Designing a minibinder for a bacterial cyclic nucleotide-binding domain-containing protein

Target sequence: MCQSRLSMLQNMPIFGGIREDILEFILKTAEMITISAGEYFFHEHDAGNSLFVLEQGRAAVTKLWKNREYVLTELHDGDCFGEMALIDLGPRTASVVALNVCTAIKLSCGTIFGIYKKDIEQFTMIQMNMGREVSRRLRKMDEQSFQARVEANEFPLRPL

Starting binder sequence: MSKEELLEELEKQERRLEKFIKKFEAYRTALGVLIYRQLKRQGKSEERTRRTMSRYRNNYDFQMDVLEEMLEDVREKKRAL

The predicted pose of the binder on its target:
């Protein structure tokens, strides 16, 4: 049971190269949460600095624009989110809403700092993994947002 | 969406990305200092310290290249209008 869950976690991008003893520390110190369909992990502008890893389920990253809520991207098993507040130290830049029943690992700054104190090489690996996930998602969201606007706009853009 | 509205959205995206790049650089630079100091505190060898910092820097450089490419893409879209 515990070994099977640890193996599954190791296959998640943010936990790539993370040893089982560090994953066990995370499971002991992080909060495990369940969010019902239609409920929010957090809203745009909320305070908060926890990183989340979606263990099971589907969620949407959304933003308000002109009083309408847009889906920027979908999140699936193994995706991390909420990391922007760690990087820019500001309020949440988007909302995250569960599309079905979700389970997630809520990683506080305290848990992340605990890894820093316990094993600096593993902490560094998590930071490198998180950086890759942030860039991947930013690119995906920008491409999707631009595509939607181009398709709604009757003025074609010039080719590259 | 009108040409003017699209331009305004691209300008907003550009400013957000510029602000994010500055914050990301500051974050990763400060973190690099902390990682180096902690490697020394944990008694890691010179070789392991250099290897870890090299991987960290290469990862950072790659992420910055991605972010700068995204910024250039936004700027090219603006110029095409």
């Amino acid at each position: 049971m515990c070994q099977s869950r640890l193996s599954m976690l190791q296959n998640m991008p943010i936990f790539g190269g993370i040893r089982e003893d560090i994953l066990e520390f995370i499971l002991k110190t992080a909060e495990m949460i369940t969010i019902s369909a239609g409920e929010y992990f957090f809203h745009e502008h909320d305070a908060g600095n926890s990183l989340f890893v979606l263990e099971q389920g589907r969620a949407a990253v959304t933003k308000l624009w002109k009083n309408r809520e847009y889906v920027l991207t979908e999140l699936h098993d193994g995706d991390c989110f909420g990391e922007m507040a760690l990087i820019d130290l500001g309020p949440r830049t988007a909302s995250v809403v569960a599309l079905n029943v979700c389970t997630a690992i809520k990683l506080s700054c305290g848990t992340i700092f605990g890894i820093y104190k316990k094993d600096i090489e593993q902490f560094t690996m998590i930071q490198m993994n998180m950086g890759r996930e942030v860039s991947r998602r930013l690119r995906k969201m920008d491409e999707q947002s631009f595509q939607a606007r181009v398709e709604a706009n009757e003025f074609p853009l010039r080719p590259l | 969406m009108s040409k003017e509205e699209l331009l305004e959205e691209l300008e907003k995206q550009e400013r957000r990305l510029e602000k994010f790049i500055k914050k990301f650089e500051a974050y990763r630079t400060a973190l690099g200092v902390l990682i180096y100091r902690q490697l020394k505190r944990q008694g890691k060898s010179e070789e392991r310290t250099r290897r870890t910092m090299s991987r960290y820097r290469n990862n950072y450089d790659f992420q910055m290249d991605v972010l700068e490419e995204m910024l250039e893409d936004v700027r090219e879209k603006k110029r095409a209008l």

The binder is an 81-residue chain with two helices joined by a loop, and it lies against a mostly helical face of the target. Target I87, I120, F123, M128 and L138 offer hydrophobic surface, with charged residues such as D88, E121 and R139 nearby. The structures and binding effects described here come from computation, and none has been measured. Each step alters the reference, meaning the best design so far.

1. What does L6I do in helix 1? Result: Predicted binding is essentially unchanged, and L6 stays. Neither leucine nor its isomer makes lasting contact with the target, which probably leaves the substitution little to affect.

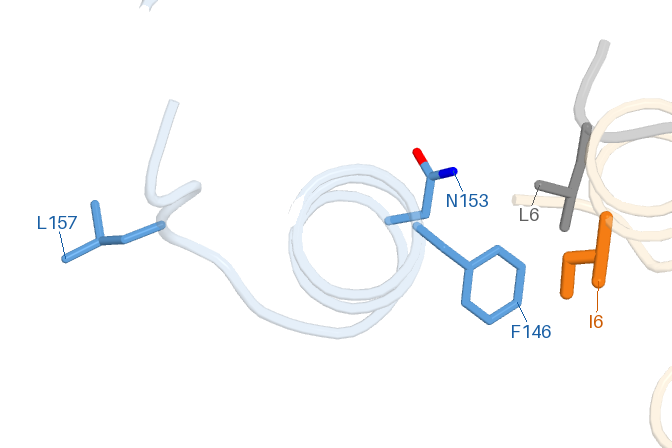
L6I near target F146, N153 and L157, with the old side chain gray, the new one orange and target residues blue. These views use one predicted model apiece and draw its polar contacts as dashes; some don't hold up in repeat predictions, and the text doesn't count them.

2. How does E9I, in helix 1, fare? Result: It outperforms the reference in silico and is carried forward. Glutamate only grazes target W65 and R149, whereas isoleucine rests against R149. A nonpolar side chain may sit better along the hydrocarbon part of that arginine. Binder Q13 also reaches target D142, and binder K23 forms a salt bridge with target D88.

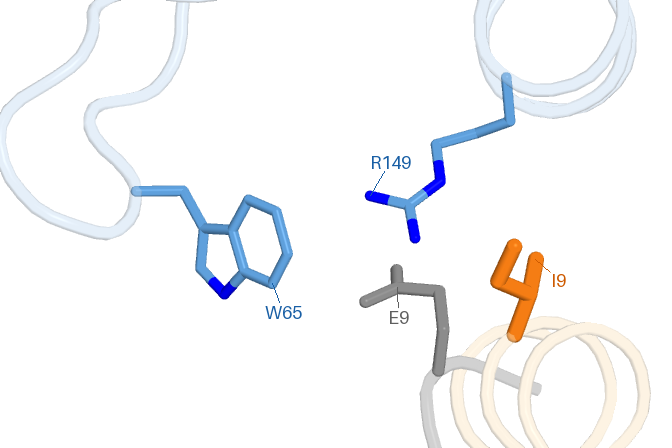
E9I with target W65 and R149.

3. What follows from L39A in helix 1? Result: The variant is predicted to bind far more weakly, so L39 stays. Leucine leans on target I120, but with alanine the binder has no reliable modelled placement. A methyl group is probably too small to cover this hydrophobic spot.

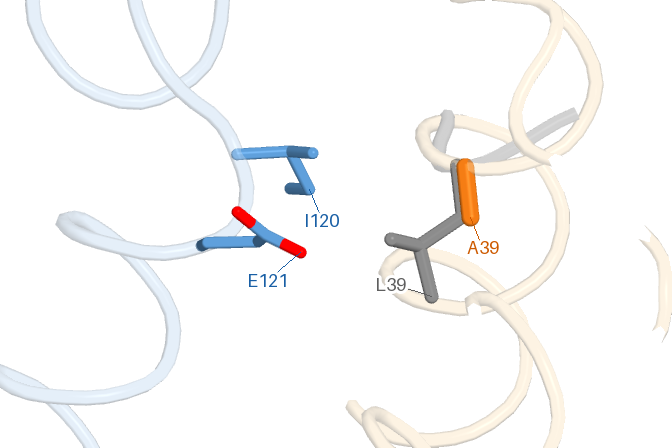
L39A, laid onto the earlier design's pose, with target I120 and E121.

4. Does K44R, in the loop, change anything? Result: The two designs perform comparably in silico, and K44 remains. Lysine brushes target I120 and E121, while arginine forms salt bridges with target D119 and E121. Losses elsewhere, including the bridge from binder K23 to target D88, may offset that gain.

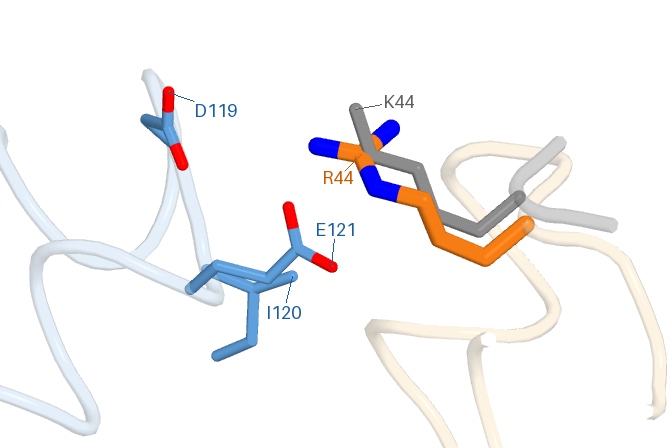
K44R with target D119, I120 and E121.

5. What is the effect of L34Y in helix 1? Result: It is predicted to diminish binding sharply and is dropped. L34 has a backbone hydrogen bond with target Y116, and the tyrosine variant cannot be placed with confidence. Its hydroxyl may be hard to accommodate, though the contacts do not establish a cause.

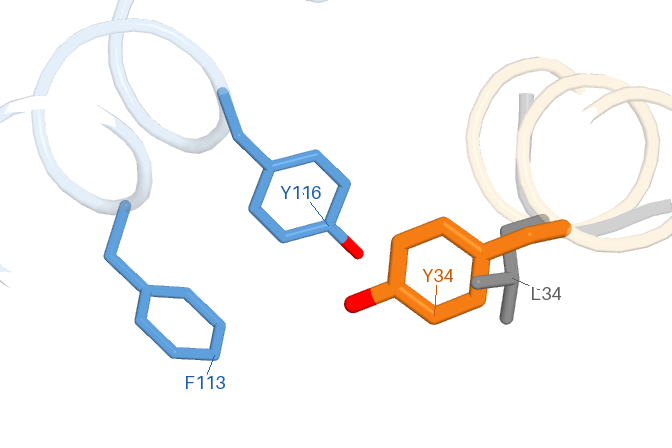
L34Y with target F113 and Y116.

6. How do E5D and R16F fare together in helix 1? Result: The pair is predicted to boost binding, and both enter the reference. E5 sits near the like charge of target E154, whereas D5 touches target W65 and forms a salt bridge with target K66. F16 trades arginine's bridge with target D142 for packing against target M84, T93 and L138. Binder I9 also switches from target R149 to W65. Better charge pairing and hydrophobic burial could each contribute, but neither substitution is tested alone.

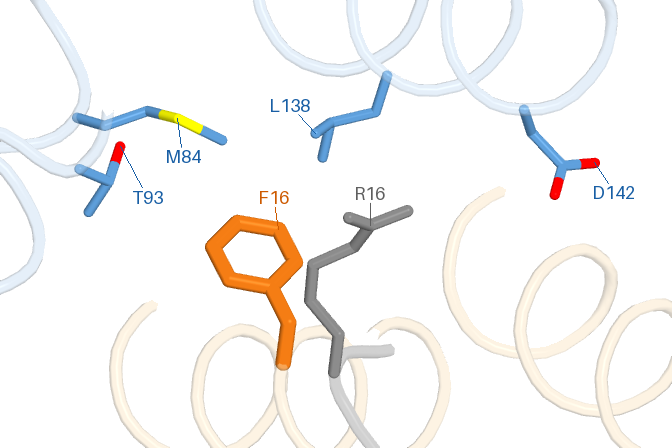
R16F with target M84, T93, L138 and D142.

7. What happens with K23R in helix 1? Result: Predicted binding holds level, and the reference keeps K23. Both side chains are long and positively charged, and both lie against target D88, so they appear interchangeable here.

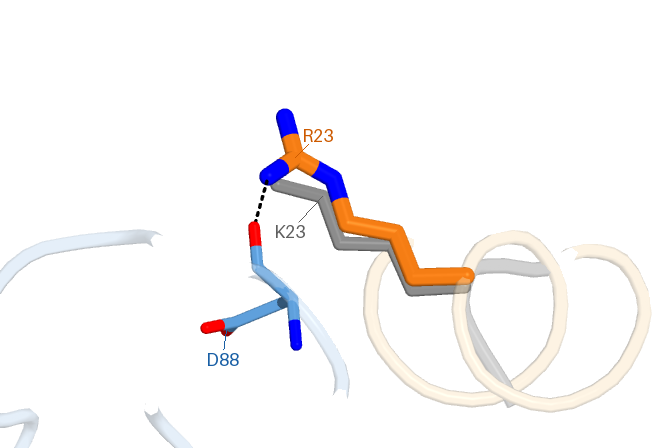
K23R with target D88.

8. What comes of combining K23L in helix 1 with Y56V in helix 2? Result: This variant greatly underperforms in silico, and neither substitution is kept. K23 adjoins target D88 and Y56 rests on target T124, but their replacements leave the binding arrangement uncertain. Losing the positive charge beside aspartate could matter, as could valine's short reach and low helix propensity. The effects cannot be separated.

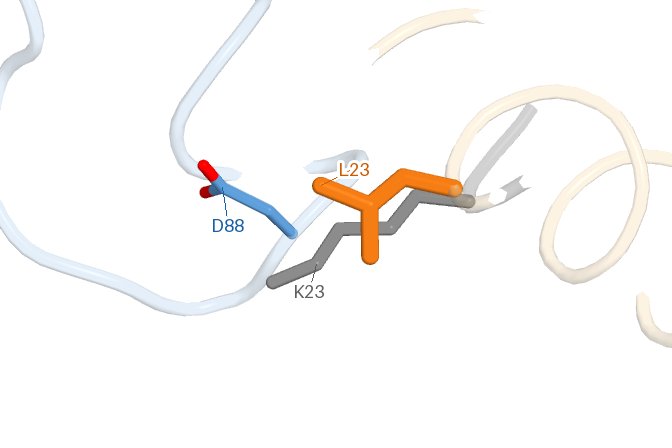
K23L with target D88.

9. How does M70I, in helix 2, compare? Result: The design is predicted to bind more tightly and becomes the reference. Isoleucine keeps methionine's contacts with target L138 and R139 and adds target D142. Its compact, less flexible side chain may fit this spot more snugly. Elsewhere, binder K12 meets target W65, binder F24 meets target G131, and binder K77 hydrogen-bonds to the target's D142 backbone.

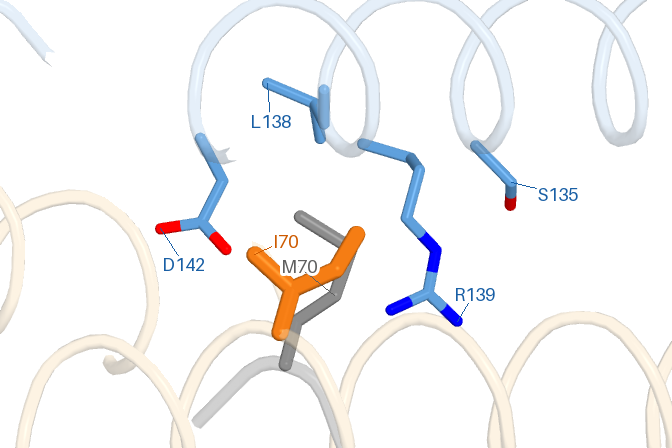
M70I with target S135, L138, R139 and D142.

10. What does L34F do in helix 1? Result: There is no clear change in predicted binding, so L34 stays. Leucine now only skims target Y116, while phenylalanine nestles against target Y116 and F123. Losses elsewhere, such as binder E8's salt bridge with target K66, may cancel the benefit. Tolerance of this ring suggests that tyrosine's hydroxyl is the difficulty in step 5, although the references differ.

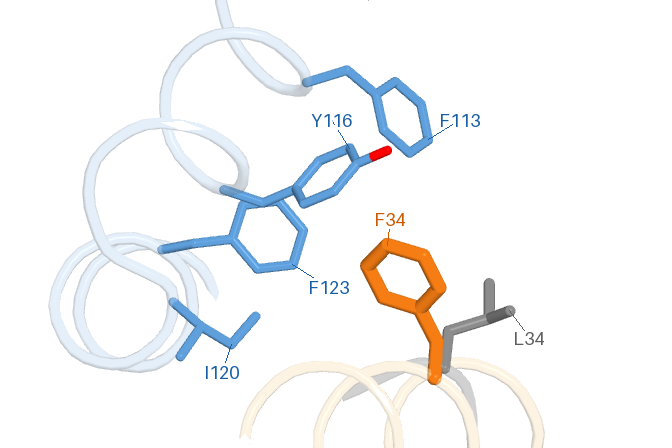
L34F with target F113, Y116, I120 and F123.

11. What follows from T52Y in helix 2? Result: The substitution is predicted to diminish binding and is set aside. Threonine sits against target T124, whereas tyrosine contacts target E121 instead. The ring may be too bulky for the space beside T124.

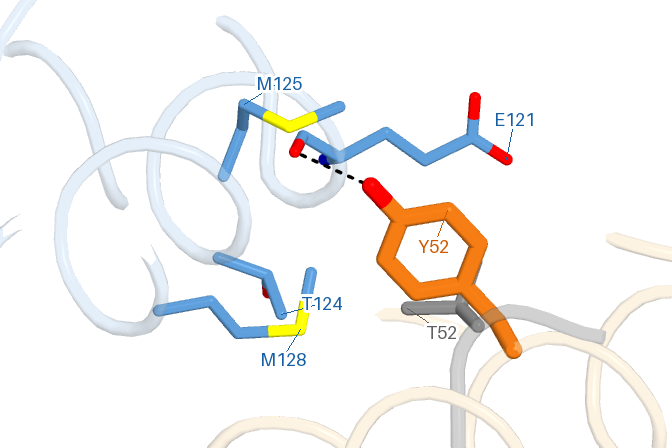
T52Y with target E121, T124, M125 and M128.

12. How do F20H and L34R fare together in helix 1? Result: Much weaker binding is predicted, and both are discarded. F20 lies among target M84, I87, V134 and L138, of which histidine retains only M84. R34 makes a backbone hydrogen bond with target Y116, which leucine only grazes. Binder F16 and F24 also lose contacts. A smaller, polar ring probably suits the hydrophobic pocket poorly, but the arginine may share responsibility.

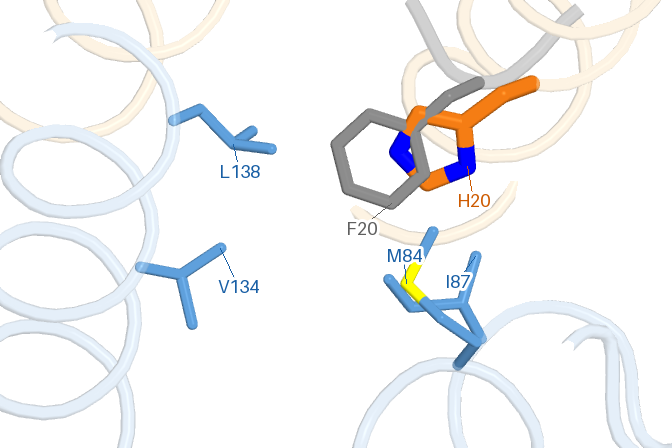
F20H with target M84, I87, V134 and L138.

13. Does L39F, in helix 1, make a difference? Result: It roughly matches the reference in silico, and L39 remains. Phenylalanine preserves the contact with target I120 and extends to target E121. Taken with the alanine result, this suggests that the position needs hydrophobic bulk and that leucine supplies enough.

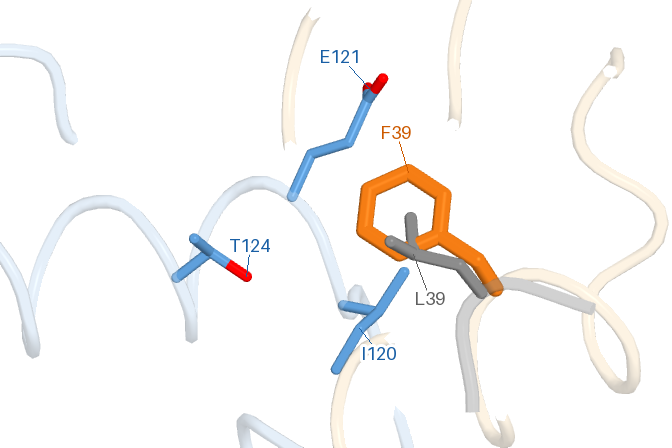
L39F with target I120, E121 and T124.

14. What is the effect of R55S in helix 2? Result: Predicted binding is about the same, so R55 is retained. Arginine has only glancing contact with target M125 and M128, while serine settles against M128. The long, charged side chain seems to contribute little here.

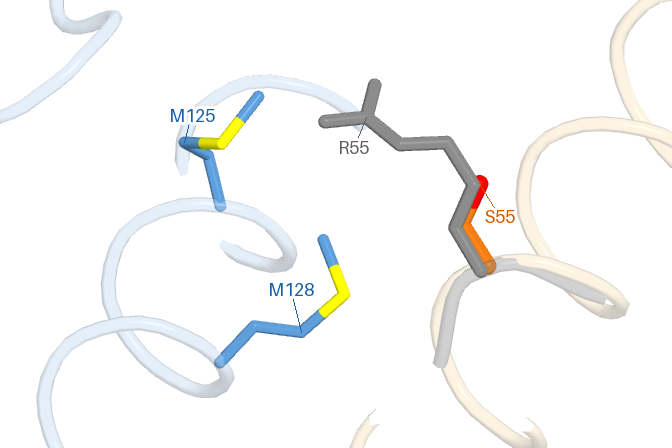
R55S with target M125 and M128.

15. What happens with F20M in helix 1? Result: The variant underperforms in silico, and F20 stays. Methionine holds on to target M84 and L138 but loses target I87 and V134. Binder F16, F24 and Y27 give up contacts too. Hydrophobicity alone appears insufficient, and the broad phenyl ring probably fills the pocket better.

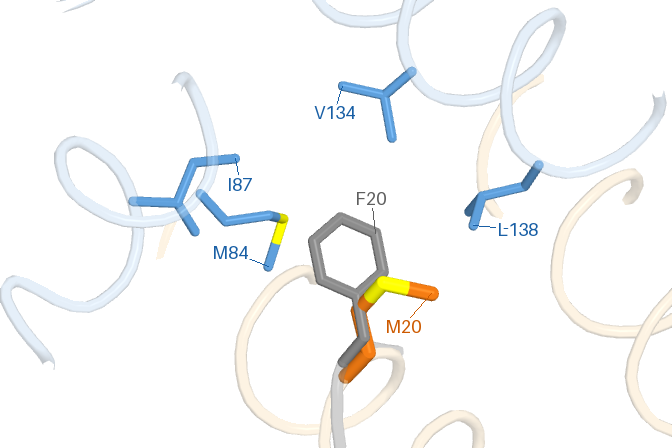
F20M with target M84, I87, V134 and L138.

16. How does Y56L, in helix 2, compare? Result: Predicted binding scarcely moves, and Y56 is kept. Leucine touches target T124 just as tyrosine does. Binder Y60 gains contact with target Q127, while binder F16 and F24 lose some packing. An aromatic ring seems unnecessary here, though this does not settle valine's part in step 8.

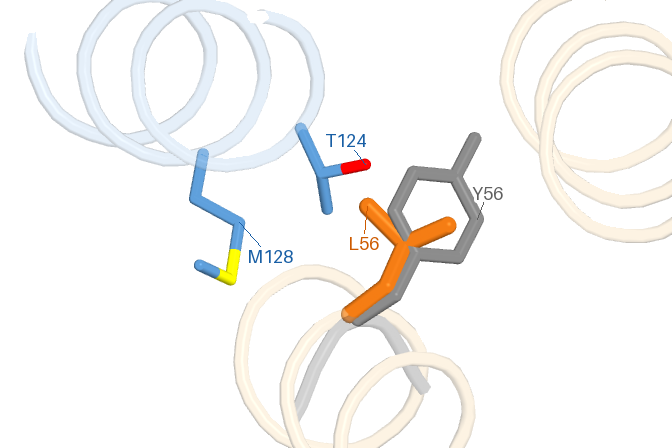
Y56L with target T124 and M128.

17. What does I70F do in helix 2? Result: It is predicted to bind more weakly, so I70 remains. Phenylalanine still touches target L138 and D142 but loses R139, which both methionine and isoleucine reach. Binder K12 and F24 also lose contacts. The ring may be too large to seat well.

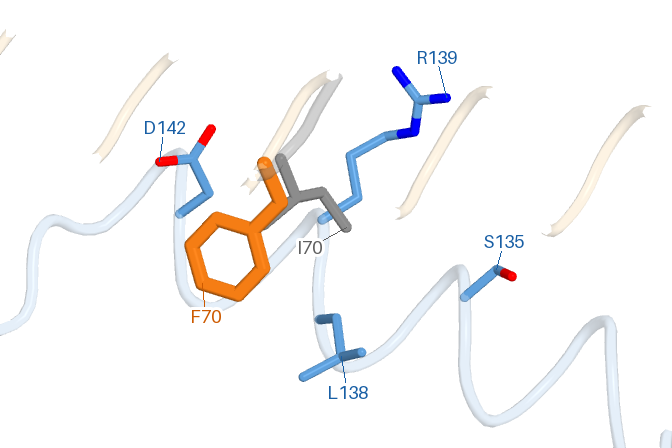
I70F with target S135, L138, R139 and D142.

The best design overall is the one from step 9, carrying E5D, E9I, R16F and M70I. It far outperforms the starting binder in silico, and its interface is predicted with confidence.

Final binder sequence: MSKEDLLEILEKQERFLEKFIKKFEAYRTALGVLIYRQLKRQGKSEERTRRTMSRYRNNYDFQMDVLEEILEDVREKKRAL

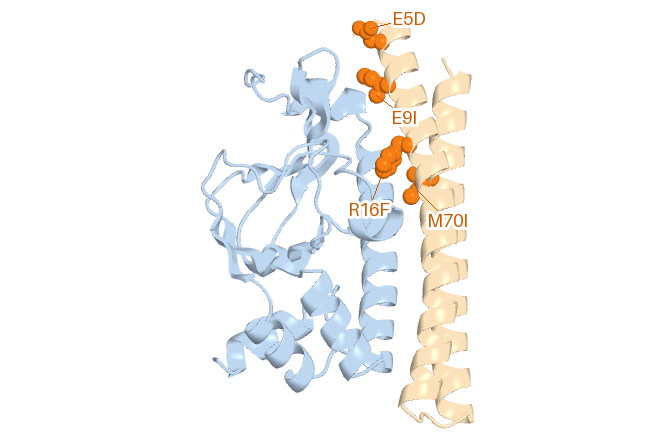
The final complex, with the target pale blue, the binder pale orange and side chains that differ from the start shown as orange spheres.

For this target, the predictions favor a well-fitted hydrophobic core. Binder position 20 does best with phenylalanine against target M84, I87, V134 and L138, flanked in the final model by binder F16, F24 and Y27. Position 39 calls for a sizeable nonpolar side chain, such as leucine or phenylalanine, over target I120, which binder I35 also covers. Position 70 prefers compact isoleucine beside target L138 and R139, and threonine suits position 52 beside target T124.

Toward the edges, the predictions favor isoleucine at binder position 9, which ends up against target W65, and D5 near target K66, a substitution supported only together with F16. Lysine or arginine serves at positions 23 and 44, leucine or phenylalanine at 34, and tyrosine or leucine at 56. They argue against alanine at 39, tyrosine at 34 or 52, methionine at 20 and phenylalanine at 70, as well as the pairs K23L with Y56V and F20H with L34R. Added salt bridges or packing contacts do not by themselves guarantee tighter predicted binding.